Q: The target is a STAS/SEC14 domain-containing protein from Algimonas, possibly a single domain of it, and the binder is an 87-residue minibinder.

Target sequence: MNDLNTANLTAKFEAPIVWLSVNGPVDREETIQTIEWFETLGESQDSYQLYLEIPKMHFPDLGSVRKTFLSLADIMRGLEACEKCAVVTDSPFLRSTAKIEGTAMPQMEVDSFGIVDLARAEDWLEAA

Starting binder: NIEEILEKFLDAFEKELKKVNPKDFSKDDFGALAKLTKDIFKKLEKDFFDELKEELKGFSKENIKFYIEFYLLKAAYFYLAEQKQKQ

The two are predicted to dock like this:
Amino acid sequence: MNDLNTANLTAKFEAPIVWLSVNGPVDREETIQTIEWFETLGESQDSYQLYLEIPKMHFPDLGSVRKTFLSLADIMRGLEACEKCAVVTDSPFLRSTAKIEGTAMPQMEVDSFGIVDLARAEDWLEAA
Amino acid sequence: NIEEILEKFLDAFEKELKKVNPKDFSKDDFGALAKLTKDIFKKLEKDFFDELKEELKGFSKENIKFYIEFYLLKAAYFYLAEQKQKQ
Repeated sequence: MNDLNTANLTAKFEAPIVWLSVNGPVDREETIQTIEWFETLGESQDSYQLYLEIPKMHFPDLGSVRKTFLSLADIMRGLEACEKCAVVTDSPFLRSTAKIEGTAMPQMEVDSFGIVDLARAEDWLEAA
Repeated sequence: NIEEILEKFLDAFEKELKKVNPKDFSKDDFGALAKLTKDIFKKLEKDFFDELKEELKGFSKENIKFYIEFYLLKAAYFYLAEQKQKQ
């Protein structure tokens, strides 16, 4: 599986974990590339675990949020095979929403960890 | 067309957000942001949800609502943060 590298996003698959890092405001073209990357992964993998590193929130304008929202259906389809998602971030917003998401998601376990706790996030993904 | 439905829905959501006084909300008060988001979503749900469900047949009603509400919460967060920086 080839690595994905865009201006604001990197992804690599080291079975069974996808290592996804977001370092800026992801635009629509980067979103499409990421969705296609996950579709290729799903052709060979029945399931995967997701390590999502977003060290801090980026403050895009509402137009940028709008562009990502238009890809919502494709994003939802790309996450169907994901069994566990560890969100690694110091953003209080993302920490709070990951806890809500983890209690409401029917197909995926979600938890969050601070940046200094990344080893715990890796252990949690591997413990199954 | 799912994109067209989502665009109309987000337009309506943004119009509702513009009615909110930014001074009444802190971007760090996630409980208040979640309530605001749910209240606006409930106003718009009946106008849009049947079309959204048709386009997203592979997902449960609860899953569709959760993803939409989560994303709208993100939109509200960034909108209010942006308005406060302008002041």

Where do they meet?

A: Every structure and binding outcome here is a computed prediction, with no measurement behind it. The site is mostly helical and largely hydrophobic. The binder's first helix covers the target's Phe69 and Leu70 and forms salt bridges with its Arg66. The third helix reaches from the target's Met57 across Phe69 and Leu72 to Met105, while the second helix and a loop add contacts at the edges. Each variant is compared with the reference, the best design so far.

Q: What does Y71R do in the binder's third helix?

A: It leaves predicted binding about the same. Arginine lies against the target's Thr68 and Phe69, as tyrosine does, which suggests the ring is not essential. Nearby, the binder's Ile68 gains contact with the target's Leu72, while its Phe9 loses the target's Phe69. The reference keeps Tyr71.

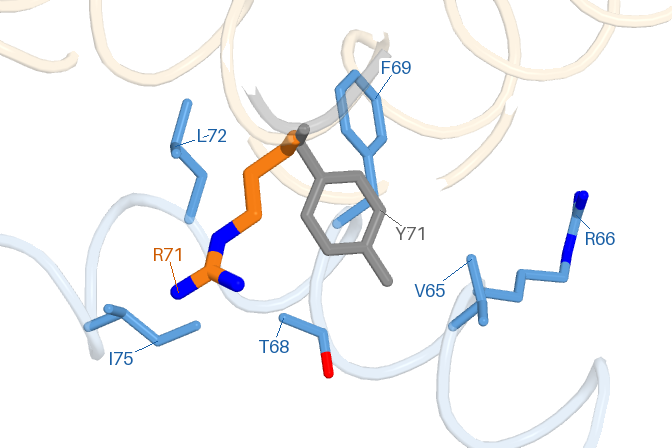
Y71R beside the target's Thr68, Phe69 and Leu72, with the old side chain gray, the new one orange and target residues blue. Each close-up shows one of several predicted models, with close polar atoms joined by dashes; the discussion ignores those that don't recur across predictions.

Q: And F66E, in the same helix?

A: That is predicted to impair binding. The binder's Phe66 rests on the target's Ile100, Glu101, Ala104 and Met105. The variant cannot be placed reliably, so its contacts are unknown, but a negative charge so near the target's Glu101 is a plausible liability.

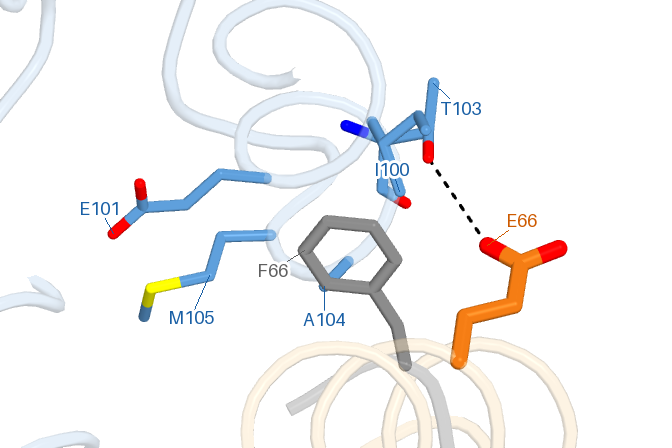
F66E with the target's Ile100, Glu101, Ala104 and Met105.

Q: How does L6M/E7W fare in the first helix?

A: It is a far poorer predicted binder. In the reference, Leu6 nestles against the target's Phe69, Leu70 and Leu72, and Glu7 pairs with the target's Arg66. Tryptophan cannot make that salt bridge, and methionine reshapes a hydrophobic contact. Either could be responsible, and the variant's binding geometry is uncertain.

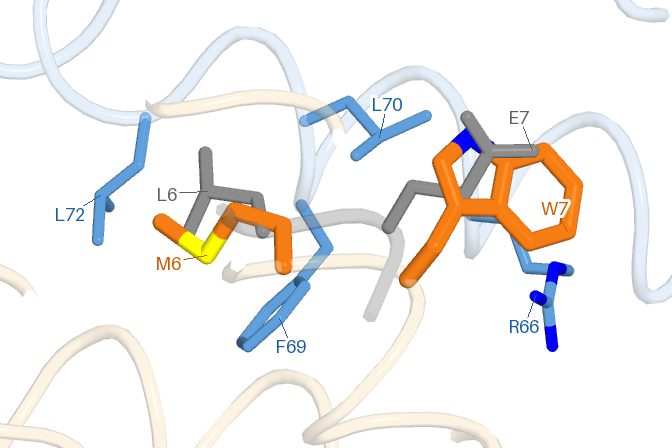
L6M/E7W near the target's Arg66, Phe69, Leu70 and Leu72.

Q: What about F59Y/Y67F, which adds one hydroxyl and removes another?

A: The pair underperforms in silico. The binder's loop residue Phe59 lies on the target's Met76, Arg77 and Glu80, and its Tyr67 meets the target's Leu72, Met76, Leu79 and Met105. Both rings survive, so a hydroxyl may matter, but there is no trustworthy model of the variant to show which.

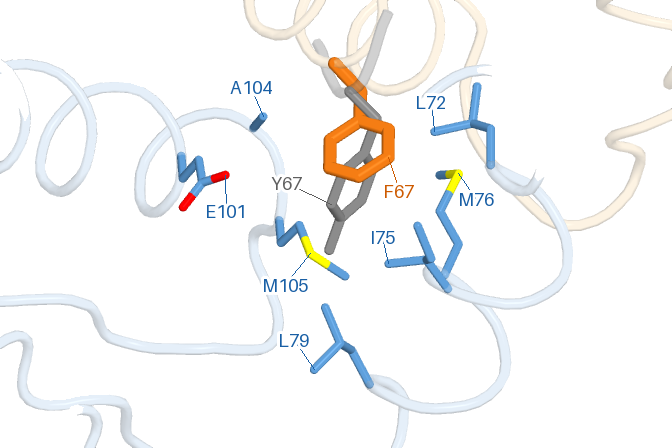
Y67F among the target's Leu72, Met76, Leu79 and Met105.

Q: What happens with F66D/Y71G?

A: The predicted effect is strongly negative, and the binder's position becomes unclear. Aspartate, like glutamate, would bring an acid toward the target's Glu101. Glycine removes the side chain covering the target's Thr68 and Phe69 and generally weakens helices. This variant cannot separate the two effects.

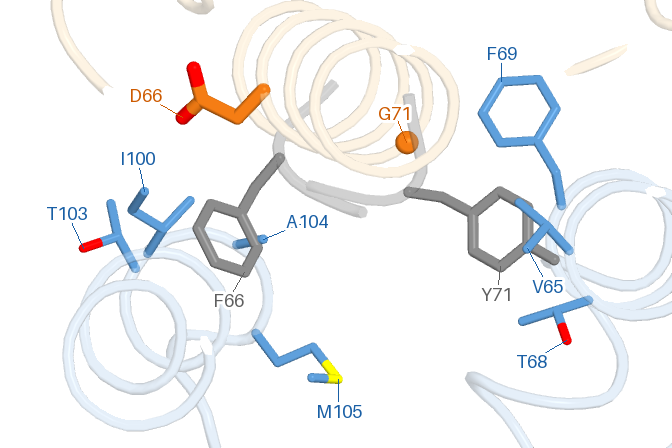
F66D/Y71G with the target's Thr68, Phe69, Ile100 and Ala104.

Q: And L6I/F66H?

A: It underperforms badly in silico, with no dependable bound structure. Isoleucine branches closer to the backbone than leucine and may fit less well against the target's Phe69 and Leu70. Histidine offers a smaller, more polar ring to the target's Ile100 and Met105. Both large losses involving binder position 6 make it suspect, though each includes another mutation.

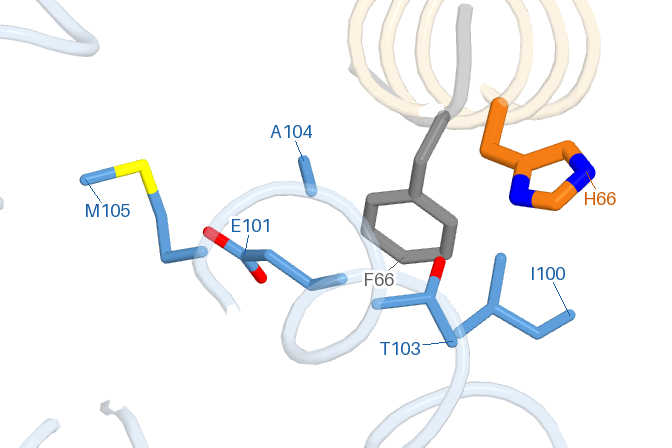
F66H beside the target's Ile100, Glu101, Ala104 and Met105.

Q: How does F66Q/Y71G compare?

A: It is a poorer predicted binder than the reference, again without a settled placement. The rings facing the target's Ala104 and Phe69 are both gone. The loss is milder than with F66D/Y71G, which differs only at position 66, so a longer, neutral side chain seems less harmful there than aspartate.

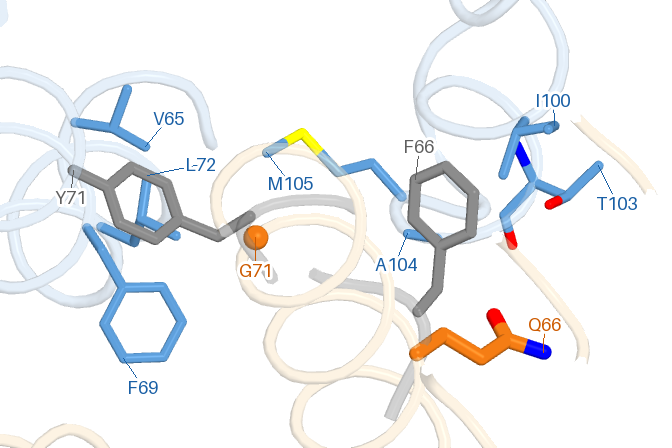
F66Q/Y71G near the target's Phe69, Ile100, Ala104 and Met105.

Q: What do the methionines of F59M/I68M do?

A: They are predicted to impair binding. One replaces the loop's ring over the target's Met76, Arg77 and Glu80, and the other an isoleucine that only grazes the target's Leu72. Flexible side chains may cost more to hold in place, but the modelled complex is too uncertain to explain the loss.

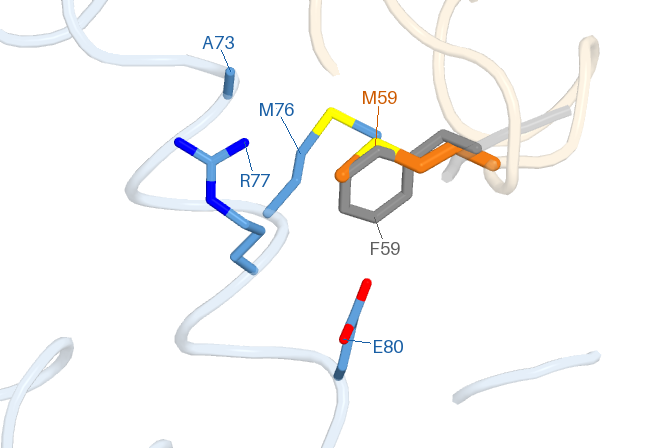
F59M with the target's Met76, Arg77 and Glu80.

Q: And I64L/Y71I, both in the third helix?

A: The predicted effect is negative. The binder's Ile64 only brushes the target's Met76, whereas its Tyr71 sits on the target's Thr68 and Phe69. Isoleucine's branched shape may suit position 71 poorly, or I64L may disturb the binder's own packing. No reliable new contacts are available to decide. The starting design remains the reference.

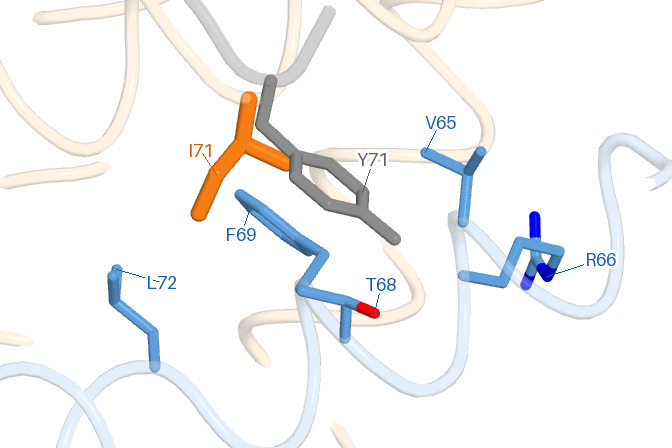
Y71I beside the target's Thr68, Phe69 and Leu72.

Q: What comes of N63T/I68V?

A: This variant outperforms the reference in silico. The binder's Asn63 only skims the target's Met76, Pro106 and Gln107, whereas Thr63 hydrogen-bonds to the backbone of the target's Ala104 and touches Met105. Val68 trades a faint contact with the target's Leu72 for a firmer one with Phe69, which the binder's Phe9 loses. Shorter branched side chains may seat the helix better, though neither mutation can be credited alone. Both enter the reference.

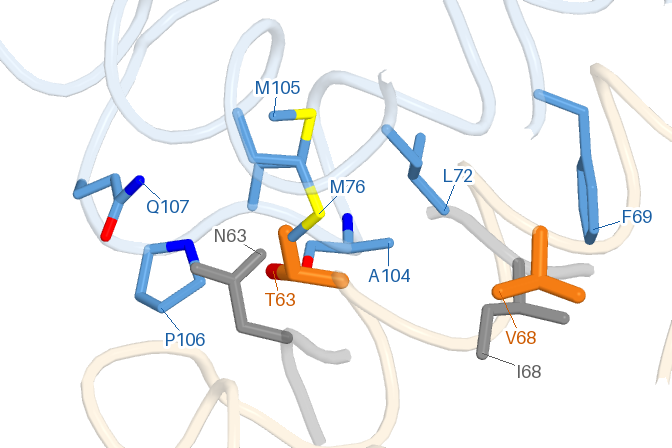
N63T/I68V with the target's Phe69, Leu72, Ala104 and Met105.

Q: What about A75F, further along that helix?

A: It is predicted to improve binding. Alanine hardly reaches the target's Val65, while phenylalanine lies against both Val65 and Leu62, so the gain probably comes from covering hydrophobic surface. Elsewhere, the binder's Glu3 gains a salt bridge with the target's Lys67, and its Tyr71 reaches the target's Ile75. Its Leu73 and Tyr77 lose the target's Phe93 and Phe59, respectively. Phe75 is carried forward.

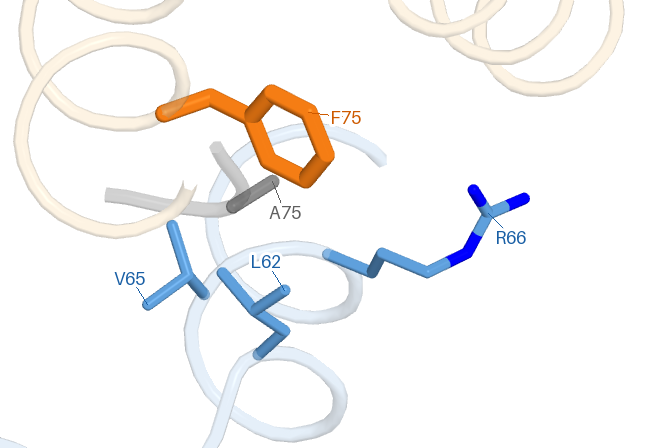
A75F near the target's Leu62, Val65 and Arg66.

Q: How does Y67Q fare?

A: Predicted binding is essentially unchanged. Glutamine keeps tyrosine's contacts with the target's Leu72 and Met76 but gives up Leu79 and Met105. The outer reach of the ring seems dispensable in this setting. Tyr67 stays.

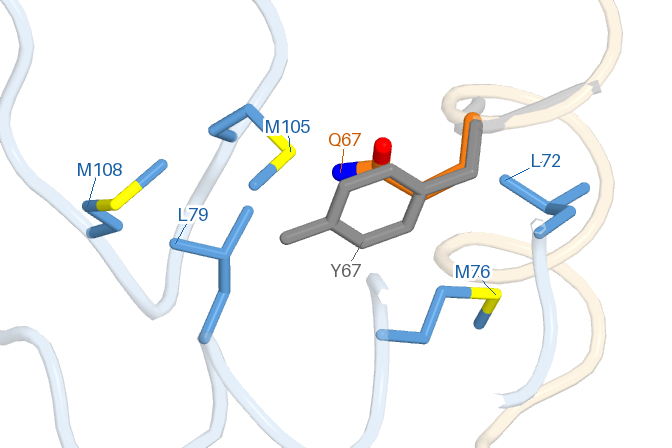
Y67Q among the target's Leu72, Met76, Leu79 and Met105.

Q: And E3I, near the binder's N-terminus?

A: Its predicted effect is neutral. Glu3 pairs with the target's Lys67 and leans on Leu70, while isoleucine loses the salt bridge and scarcely meets Leu70. The binder's Leu73 regains the target's Phe93. A salt bridge at the rim, competing with water, may be worth little. Glu3 is retained.

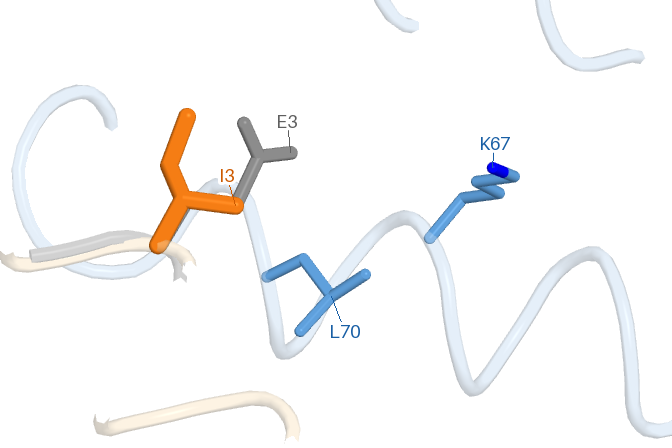
E3I with the target's Lys67 and Leu70.

Q: What does F30W/F70K do?

A: It performs about as well as the reference in silico. In the second helix, Phe30 contacts the target's Pro92, Phe93 and Ser96, and tryptophan keeps only Phe93. Lys70 replaces the ring's contacts with the target's Thr97 and Glu101 by a salt bridge to Glu101. Gains and losses may cancel, or both positions may simply be tolerant. Neither mutation is kept.

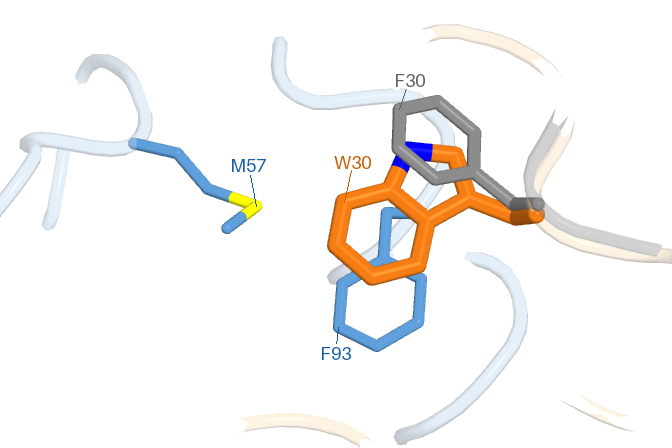
F30W near the target's Met57 and Phe93, with the old binder laid onto the new pose.

Q: What about E3I/F59H?

A: There is no appreciable predicted change, so the reference stands. Ile3 again forfeits the salt bridge to the target's Lys67. His59 holds the target's Met76 but loses phenylalanine's contacts with Arg77 and Glu80. Since E3I alone is neutral, histidine appears tolerated, perhaps because Met76 is the loop's more useful partner.

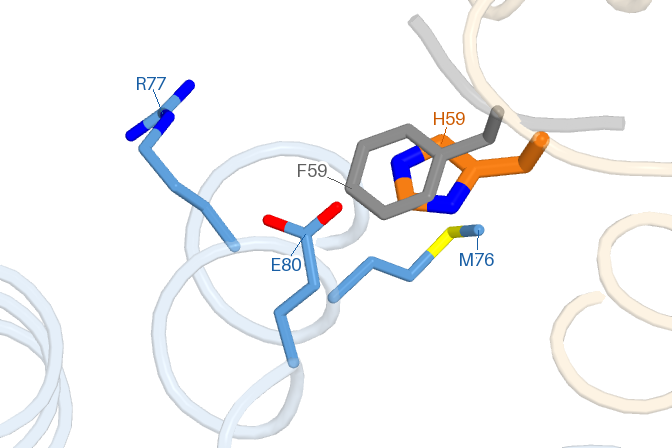
F59H beside the target's Met76, Arg77 and Glu80.

Q: And L73M in the third helix?

A: It is neither a better nor a poorer predicted binder. Leucine only grazes the target's Thr97 and Ile100, while methionine reaches Phe93. The binder's Tyr77 regains the target's Phe59, but its Phe30 loses the target's Ser96. The added contacts bring no net benefit, and Leu73 remains.

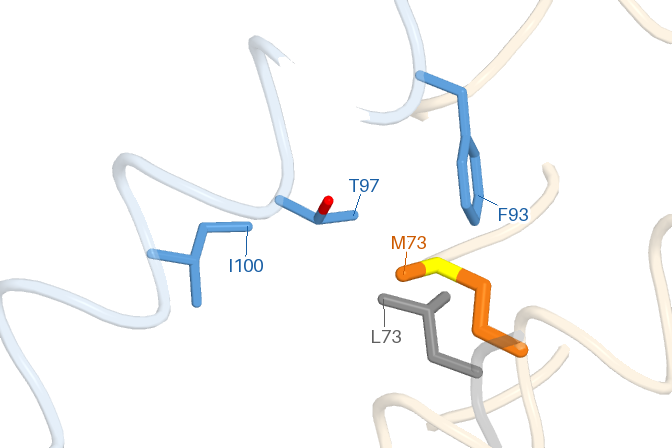
L73M with the target's Phe93, Thr97 and Ile100.

Q: How does F70L fare?

A: The predicted effect is positive. Phenylalanine contacts the target's Thr97 and Glu101, and leucine keeps only Glu101. The binder's Tyr77 recovers the target's Phe59, while its Leu6 loses the target's Leu72. These contacts do not readily explain the gain, although a compact hydrophobic side chain may let the helix settle more comfortably. Leu70 joins the reference.

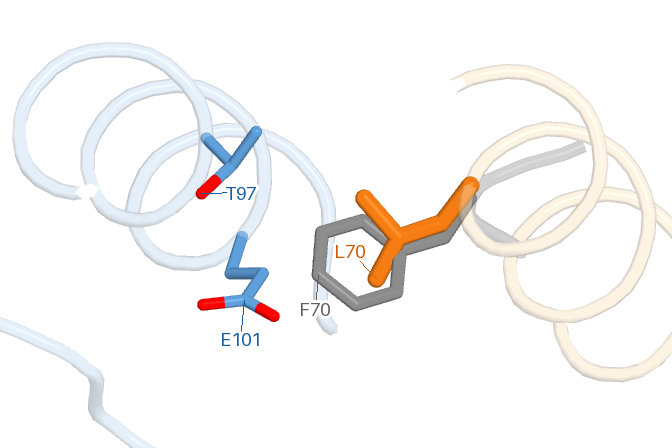
F70L beside the target's Thr97 and Glu101.

Q: What does Y71G do on its own?

A: Predicted binding holds about level. Tyr71 now spans the target's Thr68, Phe69, Leu72 and Ile75, whereas glycine makes only a faint approach to Phe69. Other residues may compensate, as the binder's Leu6 regains the target's Leu72 and its Leu70 reaches the target's Thr97. This hints that position 66 drives the earlier losses involving Y71G, though those variants have a different background. Tyr71 is kept.

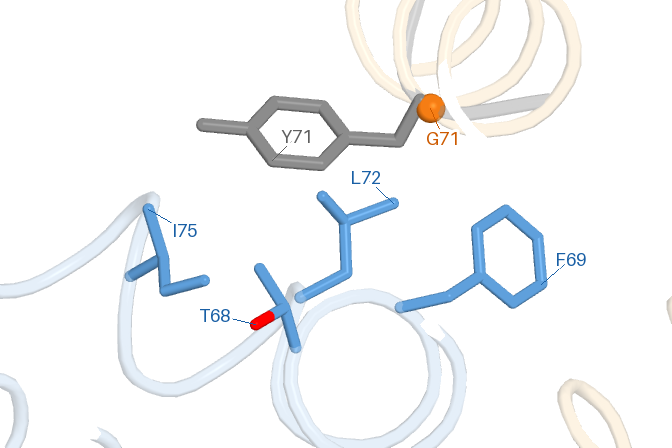
Y71G with the target's Thr68, Phe69, Leu72 and Ile75.

Q: And F30L/F66K?

A: It is a better predicted binder and becomes the reference. Leu30 keeps the target's Phe93 while giving up the ring's contacts with Ser96, Thr97 and Ile100. Lys66 retains the target's Ala104, loses Glu101 and Met105, and hydrogen-bonds to the backbone of Thr103. The binder's Tyr67 gains a hydrogen bond to the target's Glu101, and its Thr63 recovers the one to Ala104, which is absent in the preceding reference.

The target's Thr103 and Ala104 end a helix, where exposed backbone carbonyls generally welcome a positive charge. That could explain why lysine fits where variants with acids, glutamine or histidine fare poorly, but F30L may share the credit.

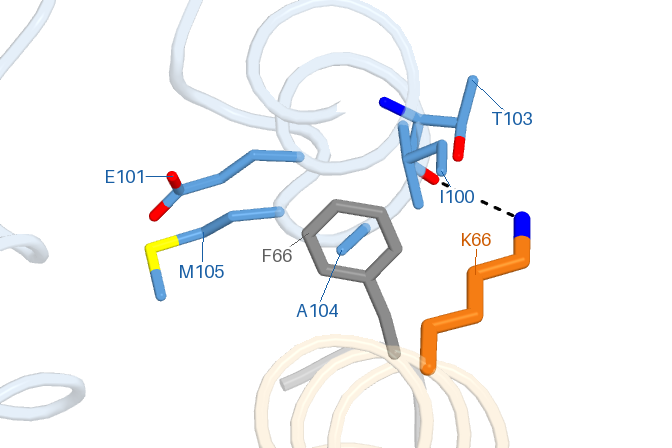
F66K near the target's Glu101, Thr103, Ala104 and Met105.

Q: Which design comes out best overall?

A: The one carrying F30L/N63T/F66K/I68V/F70L/A75F. It far outperforms the starting design in silico, and its interface is predicted with confidence.

Final binder: NIEEILEKFLDAFEKELKKVNPKDFSKDDLGALAKLTKDIFKKLEKDFFDELKEELKGFSKETIKKYVELYLLKFAYFYLAEQKQKQ

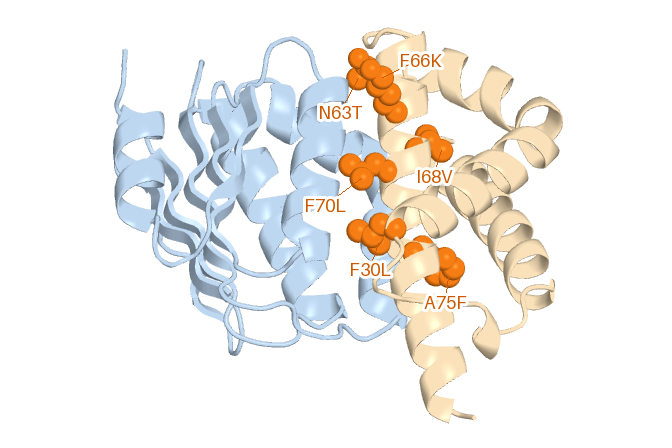
The final complex, with the target pale blue, the binder pale orange and the side chains that differ from the start as orange spheres.

Q: What does this target want from a binder?

A: The predictions favor hydrophobic cover along the target's helix from Leu62 to Met76. The binder's Leu6, Leu10, Val68 and Leu72 surround the target's Phe69, and its Phe78 covers the stretch from Met57 to Val65, although Leu10, Leu72 and Phe78 are never varied. Single mutations support a large hydrophobic side chain at binder position 75, facing the target's Val65, and leucine over phenylalanine at position 70, facing the target's Glu101.

Polar groups flank this core. The binder's Glu7, Asp11 and Glu14 pair with the target's Arg66, while the hydrogen-bond donors Thr63 and Lys66 meet the target's backbone at Ala104 and Thr103. Those two donors each arrive with a partner mutation, so their individual value is uncertain. Binder positions 3, 67, 71 and 73 accept some substitutions with little predicted change, so a contact in the model is not always a requirement.

The predictions argue against an acid at binder position 66. With less certainty, since only paired mutations test them, they also discourage replacing Leu6 or Glu7, or putting tyrosine or methionine at position 59.